# Editing a nanobody against an XRE-family regulator

The target, an alphaproteobacterial transcriptional regulator with an XRE-family helix-turn-helix domain: METDAFLAAIGAQVRRVRVARGLSQERLAECAGIHRNYVGLIERGERNVTLGVVVDVAEALDITLAELFADLPRREPISTQAVGASPVDGEAA

The starting nanobody: EVQLVESGGGLVQTGGSLRLSCTASGSFTFKGTMGWYRQVPGTQYELVAGIFHRDILLYEDSVKGRFTISRDNAKNTLYLQMNSLKPEDTGMYYCAGKEPGRIPLSWGQGTQVTVSS

Predicted structure:
């Protein structure tokens, strides 16, 4: 499975703050109003969640979006990573 | 500068009660995430009771029905009423709360609770 460095960085920040708050993944899900399995997927960078879910998680952790997104890398194109070499159409451009 | 000061700890027999208080000074107000944490010897601290987003109350399973967290915004004070105390409740209890603009919680110095059997 391809993991976007951007998604992994968000997930790591979520996990870091959650642990600092003393919350289990299940308790964070309760506070955020999302399914408990979703927190695990988010923290591992395995789910590209909607902005609404991101906002709900940030509010549950009592941090701003600016704090959640601090020092995140620029997002790499996922399709380029998935195919290894340059995309076929990339060479035609 | 923010200071959180806990009080109300002490030595109590099994079955007894204590009420912990945490008063904030400076510019800190109990508006966001706040709670009581305890340190189990040789381990990291754990959340005992907390007030979270949208006033959701969370309690550690072992204290449900025995402990009650509350706050008084006018007095800028957080409370933990601890009833039916057991020896396993022994530990250092810390008050913590969220300061705007900072990710880490602000912590008090702690108050010792010791429950004798």
């Amino acid at each position: 499975m391809e993991t976007d460095a951007f998604l992994a960085a968000i997930g790591a920040q979520v996990r870091r703050v959650r642990v600092a708050r003393g919350l289990s993944q299940e308790r964070l899900a309760e506070c955020a109003g999302i399914h408990r399995n979703y927190v695990g997927l988010i923290e591992r960078g395995e789910r590209n969640v909607t902005l609404g879910v991101v906002v709900d998680v940030a509010e549950a952790l009592d941090i701003t979006l600016a704090e959640l997104f601090a020092d995140l890398p620029r997002r790499e194109p996922i399709s380029t990573q998935a195919v290894g070499a340059s995309p076929v159409d990339g060479e035609a451009a | 500068e923010v200071q959180l000061v806990e009080s109300g700890g002490g030595l109590v027999q099994t079955g007894g009660s204590l009420r912990l208080s945490c008063t904030a000074s400076g510019s800190f107000t109990f508006k966001g995430t706040m709670g009581w944490y305890r340190q189990v010897p040789g381990t990291q601290y754990e959340l005992v009771a907390g007030i979270f987003h949208r006033d959701i109350l969370l309690y550690e399973d072992s204290v449900k029905g025995r402990f009650t967290i509350s706050r008084d915004n006018a007095k800028n004070t957080l409370y933990l009423q601890m009833n039916s105390l057991k020896p396993e409740d022994t530990g250092m209890y810390y008050c913590a709360g969220k300061e705007p603009g900072r990710i880490p919680l602000s912590w008090g110095q702690g108050t010792q609770v010791t429950v004798s059997s």

The site is mostly helical, mixing nonpolar target residues (V17, L23, C31, I63) with charged ones (R21, R27, E59, D62, E67). The nanobody meets it through all three CDR loops and some framework. Every structure and outcome here is computed, and nothing has been measured.

Numbering is sequential along each chain, and residues are the binder's unless marked as the target's. Each mutant is built on and compared with the baseline, the best design so far.

## 1. What does R54K/R102L do in CDR2 and CDR3?

Result: Predicted binding is about unchanged, so the starting design remains the baseline. R54 only grazes target E59, and lysine makes no lasting contact. L102 loses the backbone hydrogen bond to target E67, apparently at little cost.

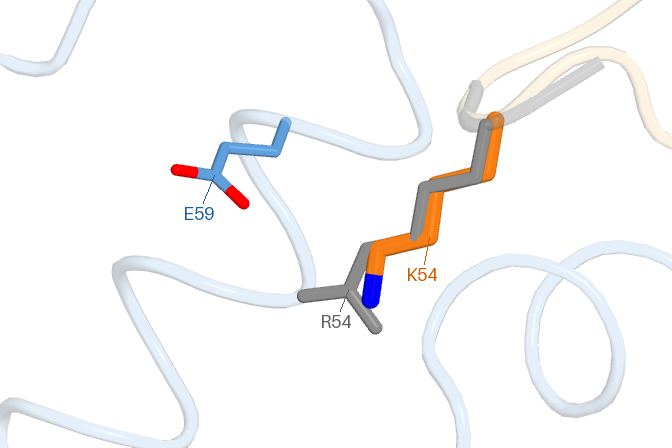
R54K beside target E59, with the old side chain gray, the new one orange and target residues blue. The close-ups each come from a single predicted structure, whose polar contacts are dashed; the text follows the consensus of the predictions, so the two can differ.

## 2. How does F52I/I103M fare?

Result: It comes out far behind in the prediction, with no reliable pose. F52 rests on target L23 and C31, and I103 on target V17, I63 and E67. Both replacements are nonpolar, so shape may matter as well as hydrophobicity.

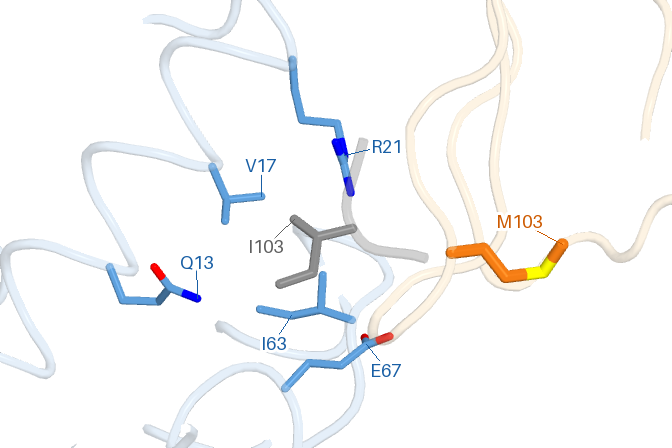
I103M overlaid on the baseline pose, with target V17, R21, I63 and E67.

## 3. What happens with T33A/H53M?

Result: The pair is predicted to diminish binding sharply, leaving the pose uncertain. T33 in CDR1 hydrogen-bonds to target D62, and H53 to target E59. Neither new side chain can donate such a bond, a plausible cause.

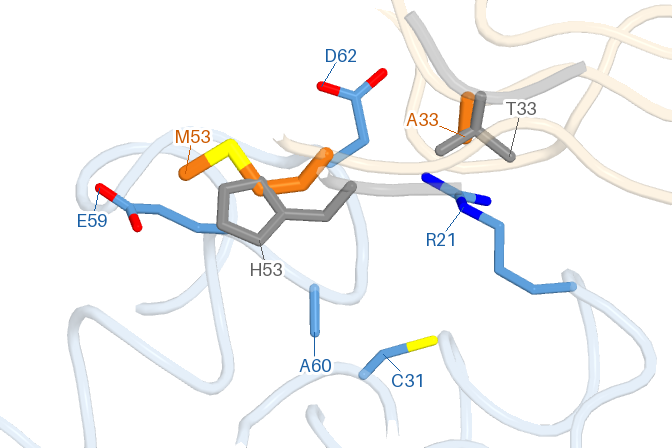
T33A/H53M near target E59, A60 and D62.

## 4. Where does R54Y/I56D/L105W land?

Result: This mutant is expected to be a much weaker binder, and has no dependable pose. Aspartate puts charge where I56 covers target C31, while tryptophan adds bulk where L105 meets target R21. Either could contribute, as could Y54.

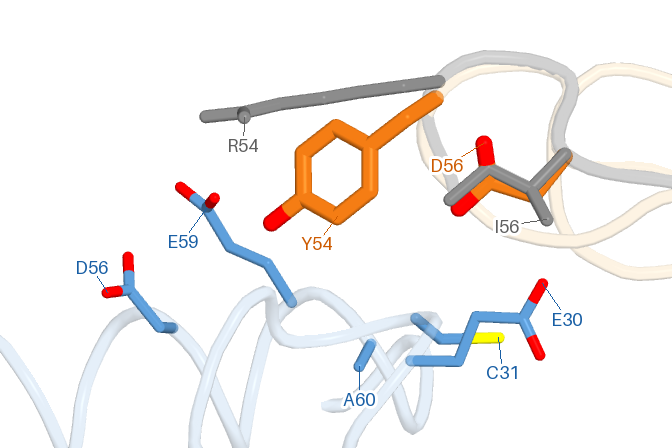
R54Y/I56D overlaid on the baseline pose, with target E30, C31 and E59.

## 5. What about L58K/I103V/P104D?

Result: It is predicted to bind more weakly, and its placement is unresolved. L58 lies against target R27, which could repel a lysine. The accompanying CDR3 edits prevent assigning blame.

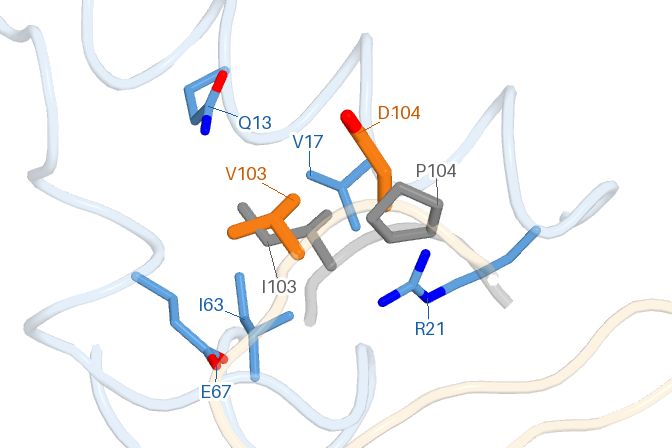
I103V/P104D near target V17, R21, I63 and E67.

## 6. How does G32L/L58V/I103F compare?

Result: It comes out behind in the prediction, without a trustworthy pose. Leucine adds bulk near target D62, valine shortens the reach toward target R27, and phenylalanine may crowd target V17 and I63.

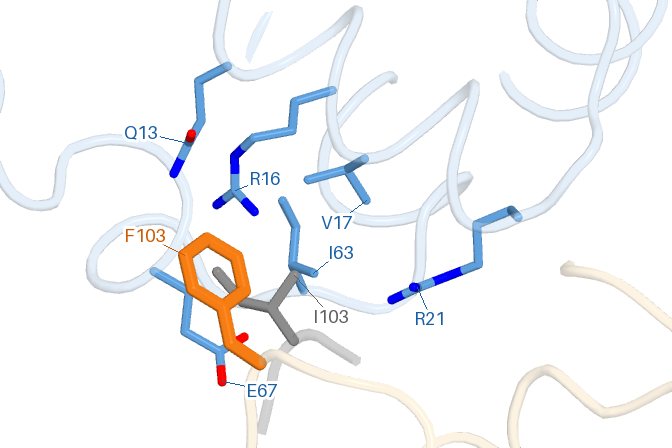
I103F among target V17, R21, I63 and E67.

## 7. What follows from M34A/P104D?

Result: The pair is predicted to boost binding and becomes the baseline. P104 only brushes target R21, whereas D104 forms a salt bridge with target R16. K98 also gains packing against target I63. The new charge pair is a likely explanation, although M34A, which makes no steady contact, could act indirectly.

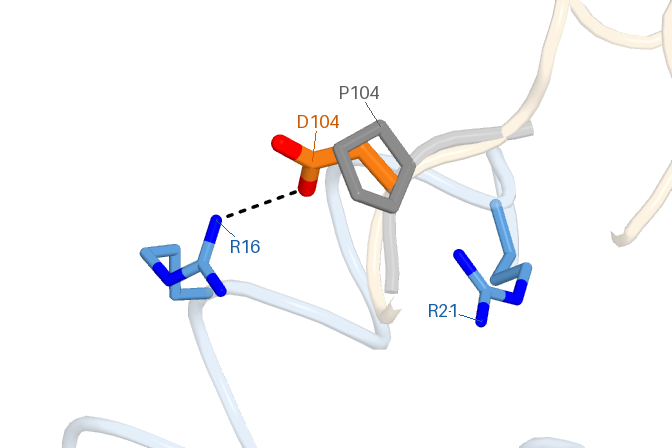
P104D with target R16 and R21.

## 8. What does L57I/L58F/I103V bring?

Result: This mutant is predicted to bind much more tightly, and all three edits are carried forward. L58 touches target R27 and C31, but the broader F58 ring also reaches target L23 and E30. Nearby, R54 gains a hydrogen bond to the backbone of target E30, and I56 packs against that residue.

V103 gives up target Q13 and I63 but keeps V17, E67 and its backbone bond to R21. Position 57 makes no steady contact before or after. With I103V and P104D both in the baseline, L58K becomes the main suspect in mutant 5.

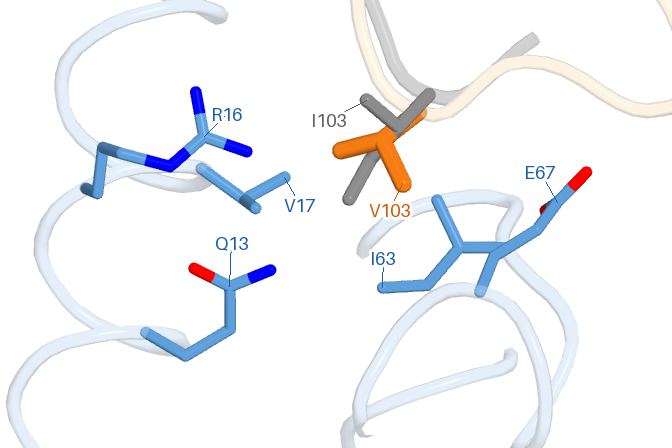
I103V near target Q13, V17, I63 and E67.

## 9. How does H53S/R54E play out in CDR2?

Result: Predicted binding is greatly diminished, and no pose is convincing. Serine is probably too small to replace H53 against target C31, E59 and A60. Glutamate cannot donate the hydrogen bonds that R54 makes to the backbone of target E30 and C31, and it brings negative charge to an acidic area.

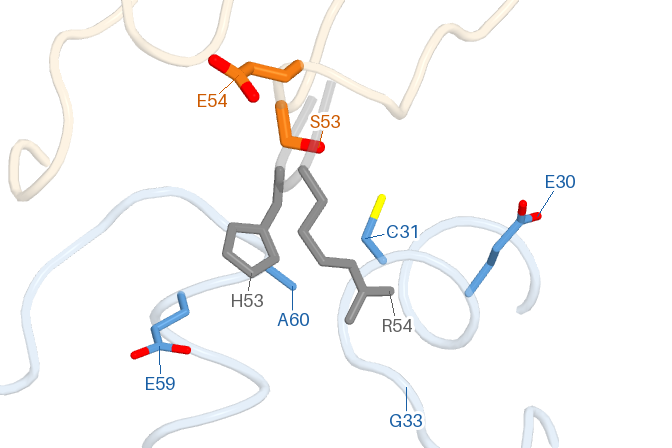
H53S/R54E overlaid on the baseline pose, with target E30, C31, E59 and A60.

## 10. What is the effect of I56W/G101H/R102Y?

Result: It comes out far behind in the prediction. W56 keeps target E30 and C31 and adds R27, and a few contacts appear elsewhere. However, R54 loses its bonds to the target backbone, F58 loses target L23, and positions 101 and 102 lose their backbone bonds to target E67. The larger side chains may displace both loops.

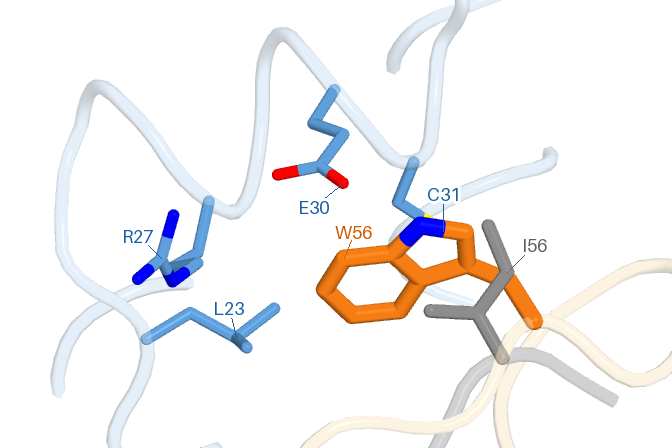
I56W with target L23, R27, E30 and C31.

## 11. What comes of H53I/F58T/V103Q?

Result: A much weaker binder is expected, with no settled pose. The edits remove the H53 ring near target E59 and the F58 ring over target L23 and C31, and put a polar amide against target V17. Any of these could disrupt packing.

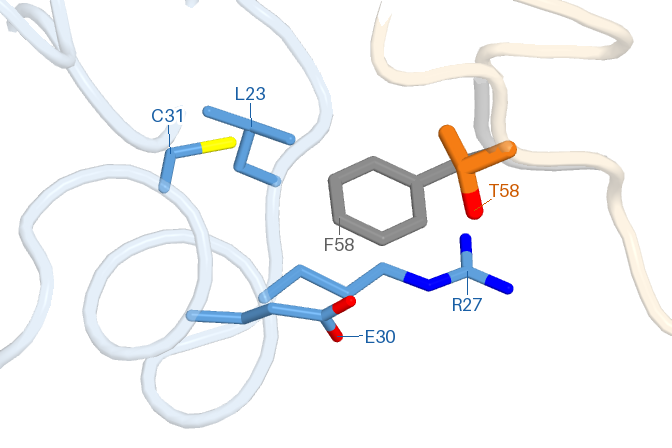
F58T overlaid on the baseline pose, with target L23, R27, E30 and C31.

## 12. How does F58D/Y59F/K98R do?

Result: It is predicted to bind far more weakly and cannot be placed reliably. Aspartate might pair with target R27 but sacrifices the broad F58 surface. Y59 binds that arginine through its backbone, which phenylalanine shares. Arginine at 98 alters the lysine's fit against target D62, I63 and E67.

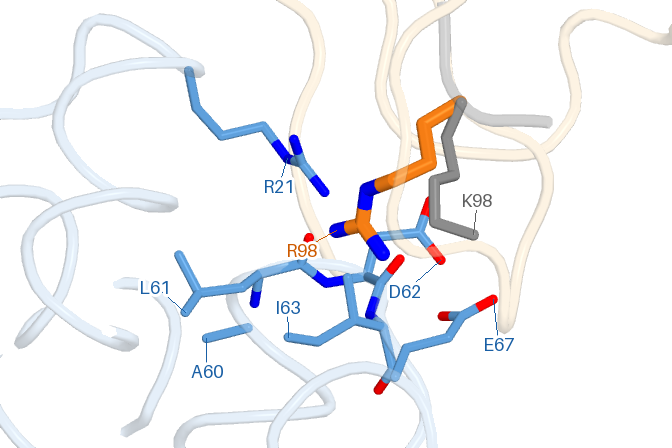
K98R overlaid on the baseline pose, near target D62, I63 and E67.

## 13. What do the edits G32N/F52Y/P100K change?

Result: The mutant comes out behind in the prediction. N32 packs against target D62, and Y52 keeps target L23 and C31 while adding a hydrogen bond to the backbone of target R21. Position 100 still only skims target E67, and I56 loses target E30. These mostly favorable contacts do not explain the decline.

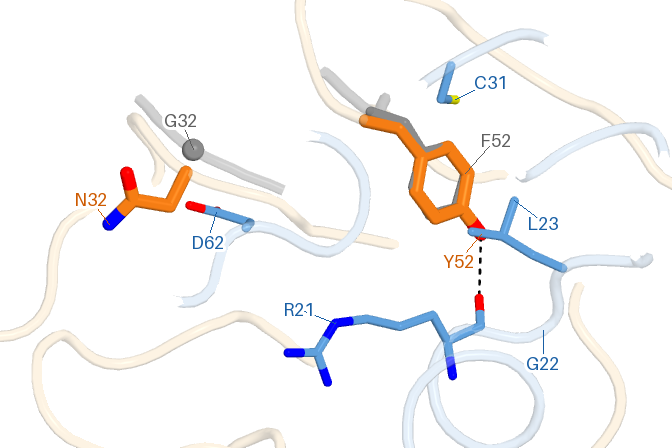
G32N/F52Y with target R21, L23, C31 and D62.

## 14. Where does I56G/Y59S leave CDR2?

Result: The pair is predicted to diminish binding severely, and the pose is in doubt. Glycine removes the side chain covering target E30 and C31. Serine could still offer its backbone to target R27, but both edits may loosen the loop.

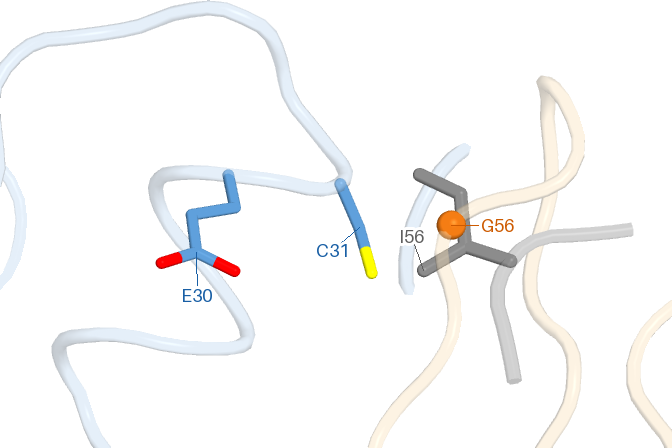
I56G beside target E30 and C31.

## 15. What happens under R54M/K98R?

Result: Binding is expected to be much weaker, with no dependable pose. Methionine cannot reproduce R54's hydrogen bonds to the target backbone. Arginine preserves the charge that pairs K98 with target E67, but its broad tip may fit poorly. K98R is never tried alone, so its role stays uncertain.

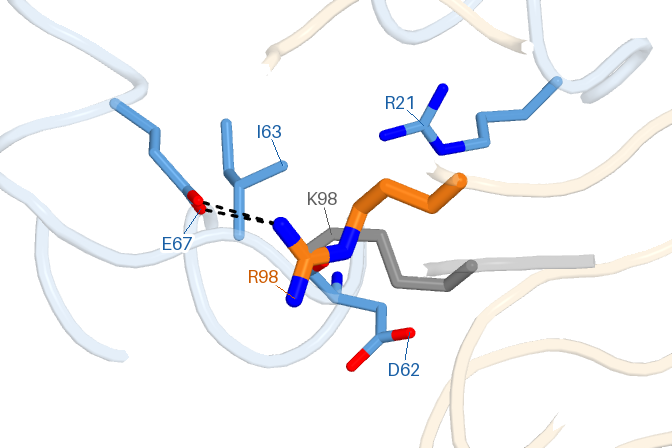
K98R with target R21, D62, I63 and E67.

## 16. How does F58L/V103I measure up?

Result: It falls far behind in the prediction. L58 touches only target R27, and both R54 and I56 lose their contacts with target E30, although I103 regains target I63. This reverses mutant 8 except for L57I, so that edit alone does not account for the earlier gain.

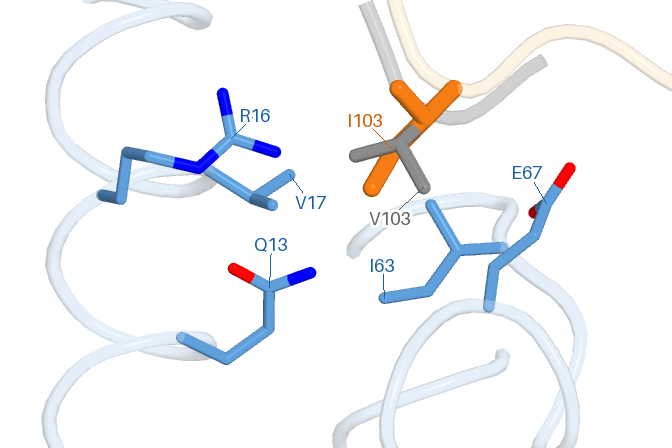
V103I near target V17, I63 and E67.

## 17. What does D55G/F58L/R102E produce?

Result: It is predicted to bind much more weakly. L58 loses target L23 and E30, R54 loses its bonds to the target backbone, and I56 loses target E30. E102 drops the backbone bond to target E67, a like charge. Position 55 makes no steady contact, while framework D61 gains a salt bridge with target R27. The CDR2 losses recur with V103 retained, suggesting that F58 supports its neighbors.

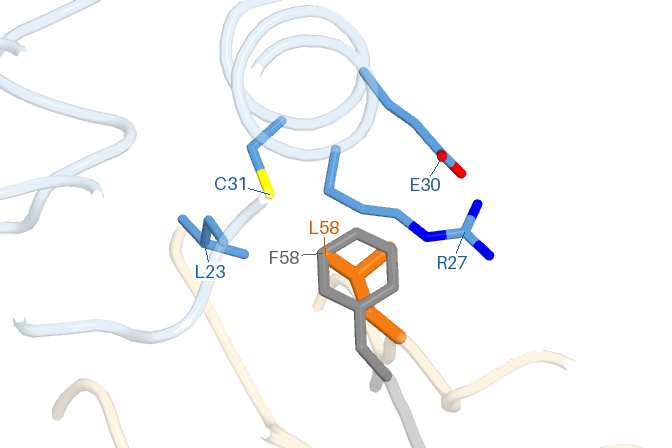
F58L with target L23, R27, E30 and C31.

## 18. How does CDR3 respond to D104N/L105Y?

Result: Predicted binding is sharply diminished, and the pose is unresolved. Asparagine resembles aspartate but lacks the charge for a salt bridge with target R16. Tyrosine may also be too large where L105 meets target R21.

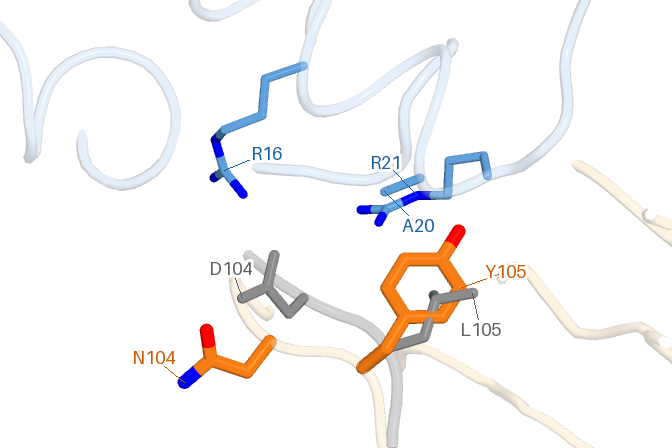
D104N/L105Y overlaid on the baseline pose, with target R16, A20 and R21.

## 19. What is the outcome of F58K/R102I/V103I?

Result: A far weaker binder is expected, with no credible pose. As in mutant 5, lysine at 58 may be repelled by target R27, and here it also replaces the ring. The edits near target V17 and E67 could add to the loss.

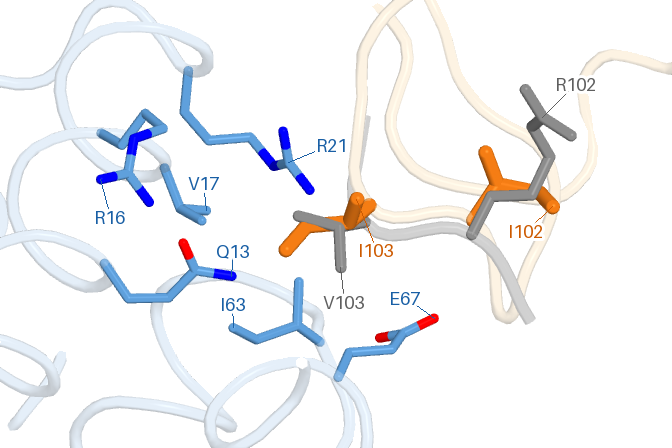
R102I/V103I near target V17, I63 and E67.

## What this target wants

The best design is mutant 8, which carries M34A/L57I/L58F/I103V/P104D: EVQLVESGGGLVQTGGSLRLSCTASGSFTFKGTAGWYRQVPGTQYELVAGIFHRDIIFYEDSVKGRFTISRDNAKNTLYLQMNSLKPEDTGMYYCAGKEPGRVDLSWGQGTQVTVSS

It comes out far ahead of the start in the prediction, though its modelled interface is only moderately confident.

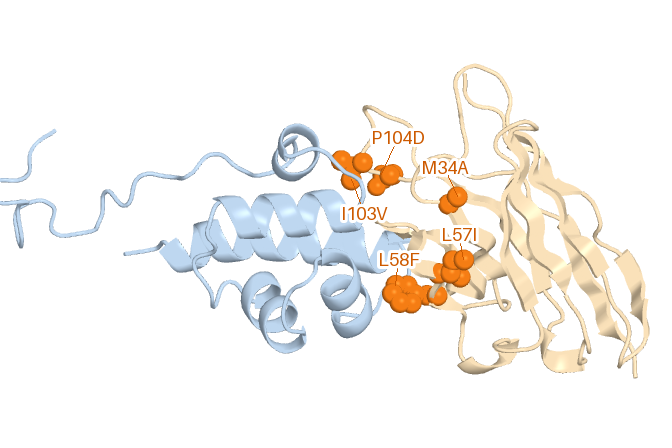
The final complex, with the target pale blue, the binder pale orange and side chains that differ from the start as orange spheres.

The predictions favor a nonpolar CDR2 surface around target L23 and C31, built from F52, I56 and an aromatic F58 that also spans target R27 and E30. Beside it, H53 and R54 donate hydrogen bonds to the backbone of target E59, E30 and C31.

Target D62 is met by T33's hydroxyl and by K98, which also pairs with target E67. In CDR3, the predictions favor a compact V103 against target V17 and an acidic D104 facing target R16. L105 and framework Y37 pack against target R21.

They disfavor mutants with small or charged residues at 56 or 58, large rings at 56, 103 or 105, or replacements for H53 or K98. Because every mutant combines edits, these preferences are inferences, and the contact changes speak most clearly for F58 and D104.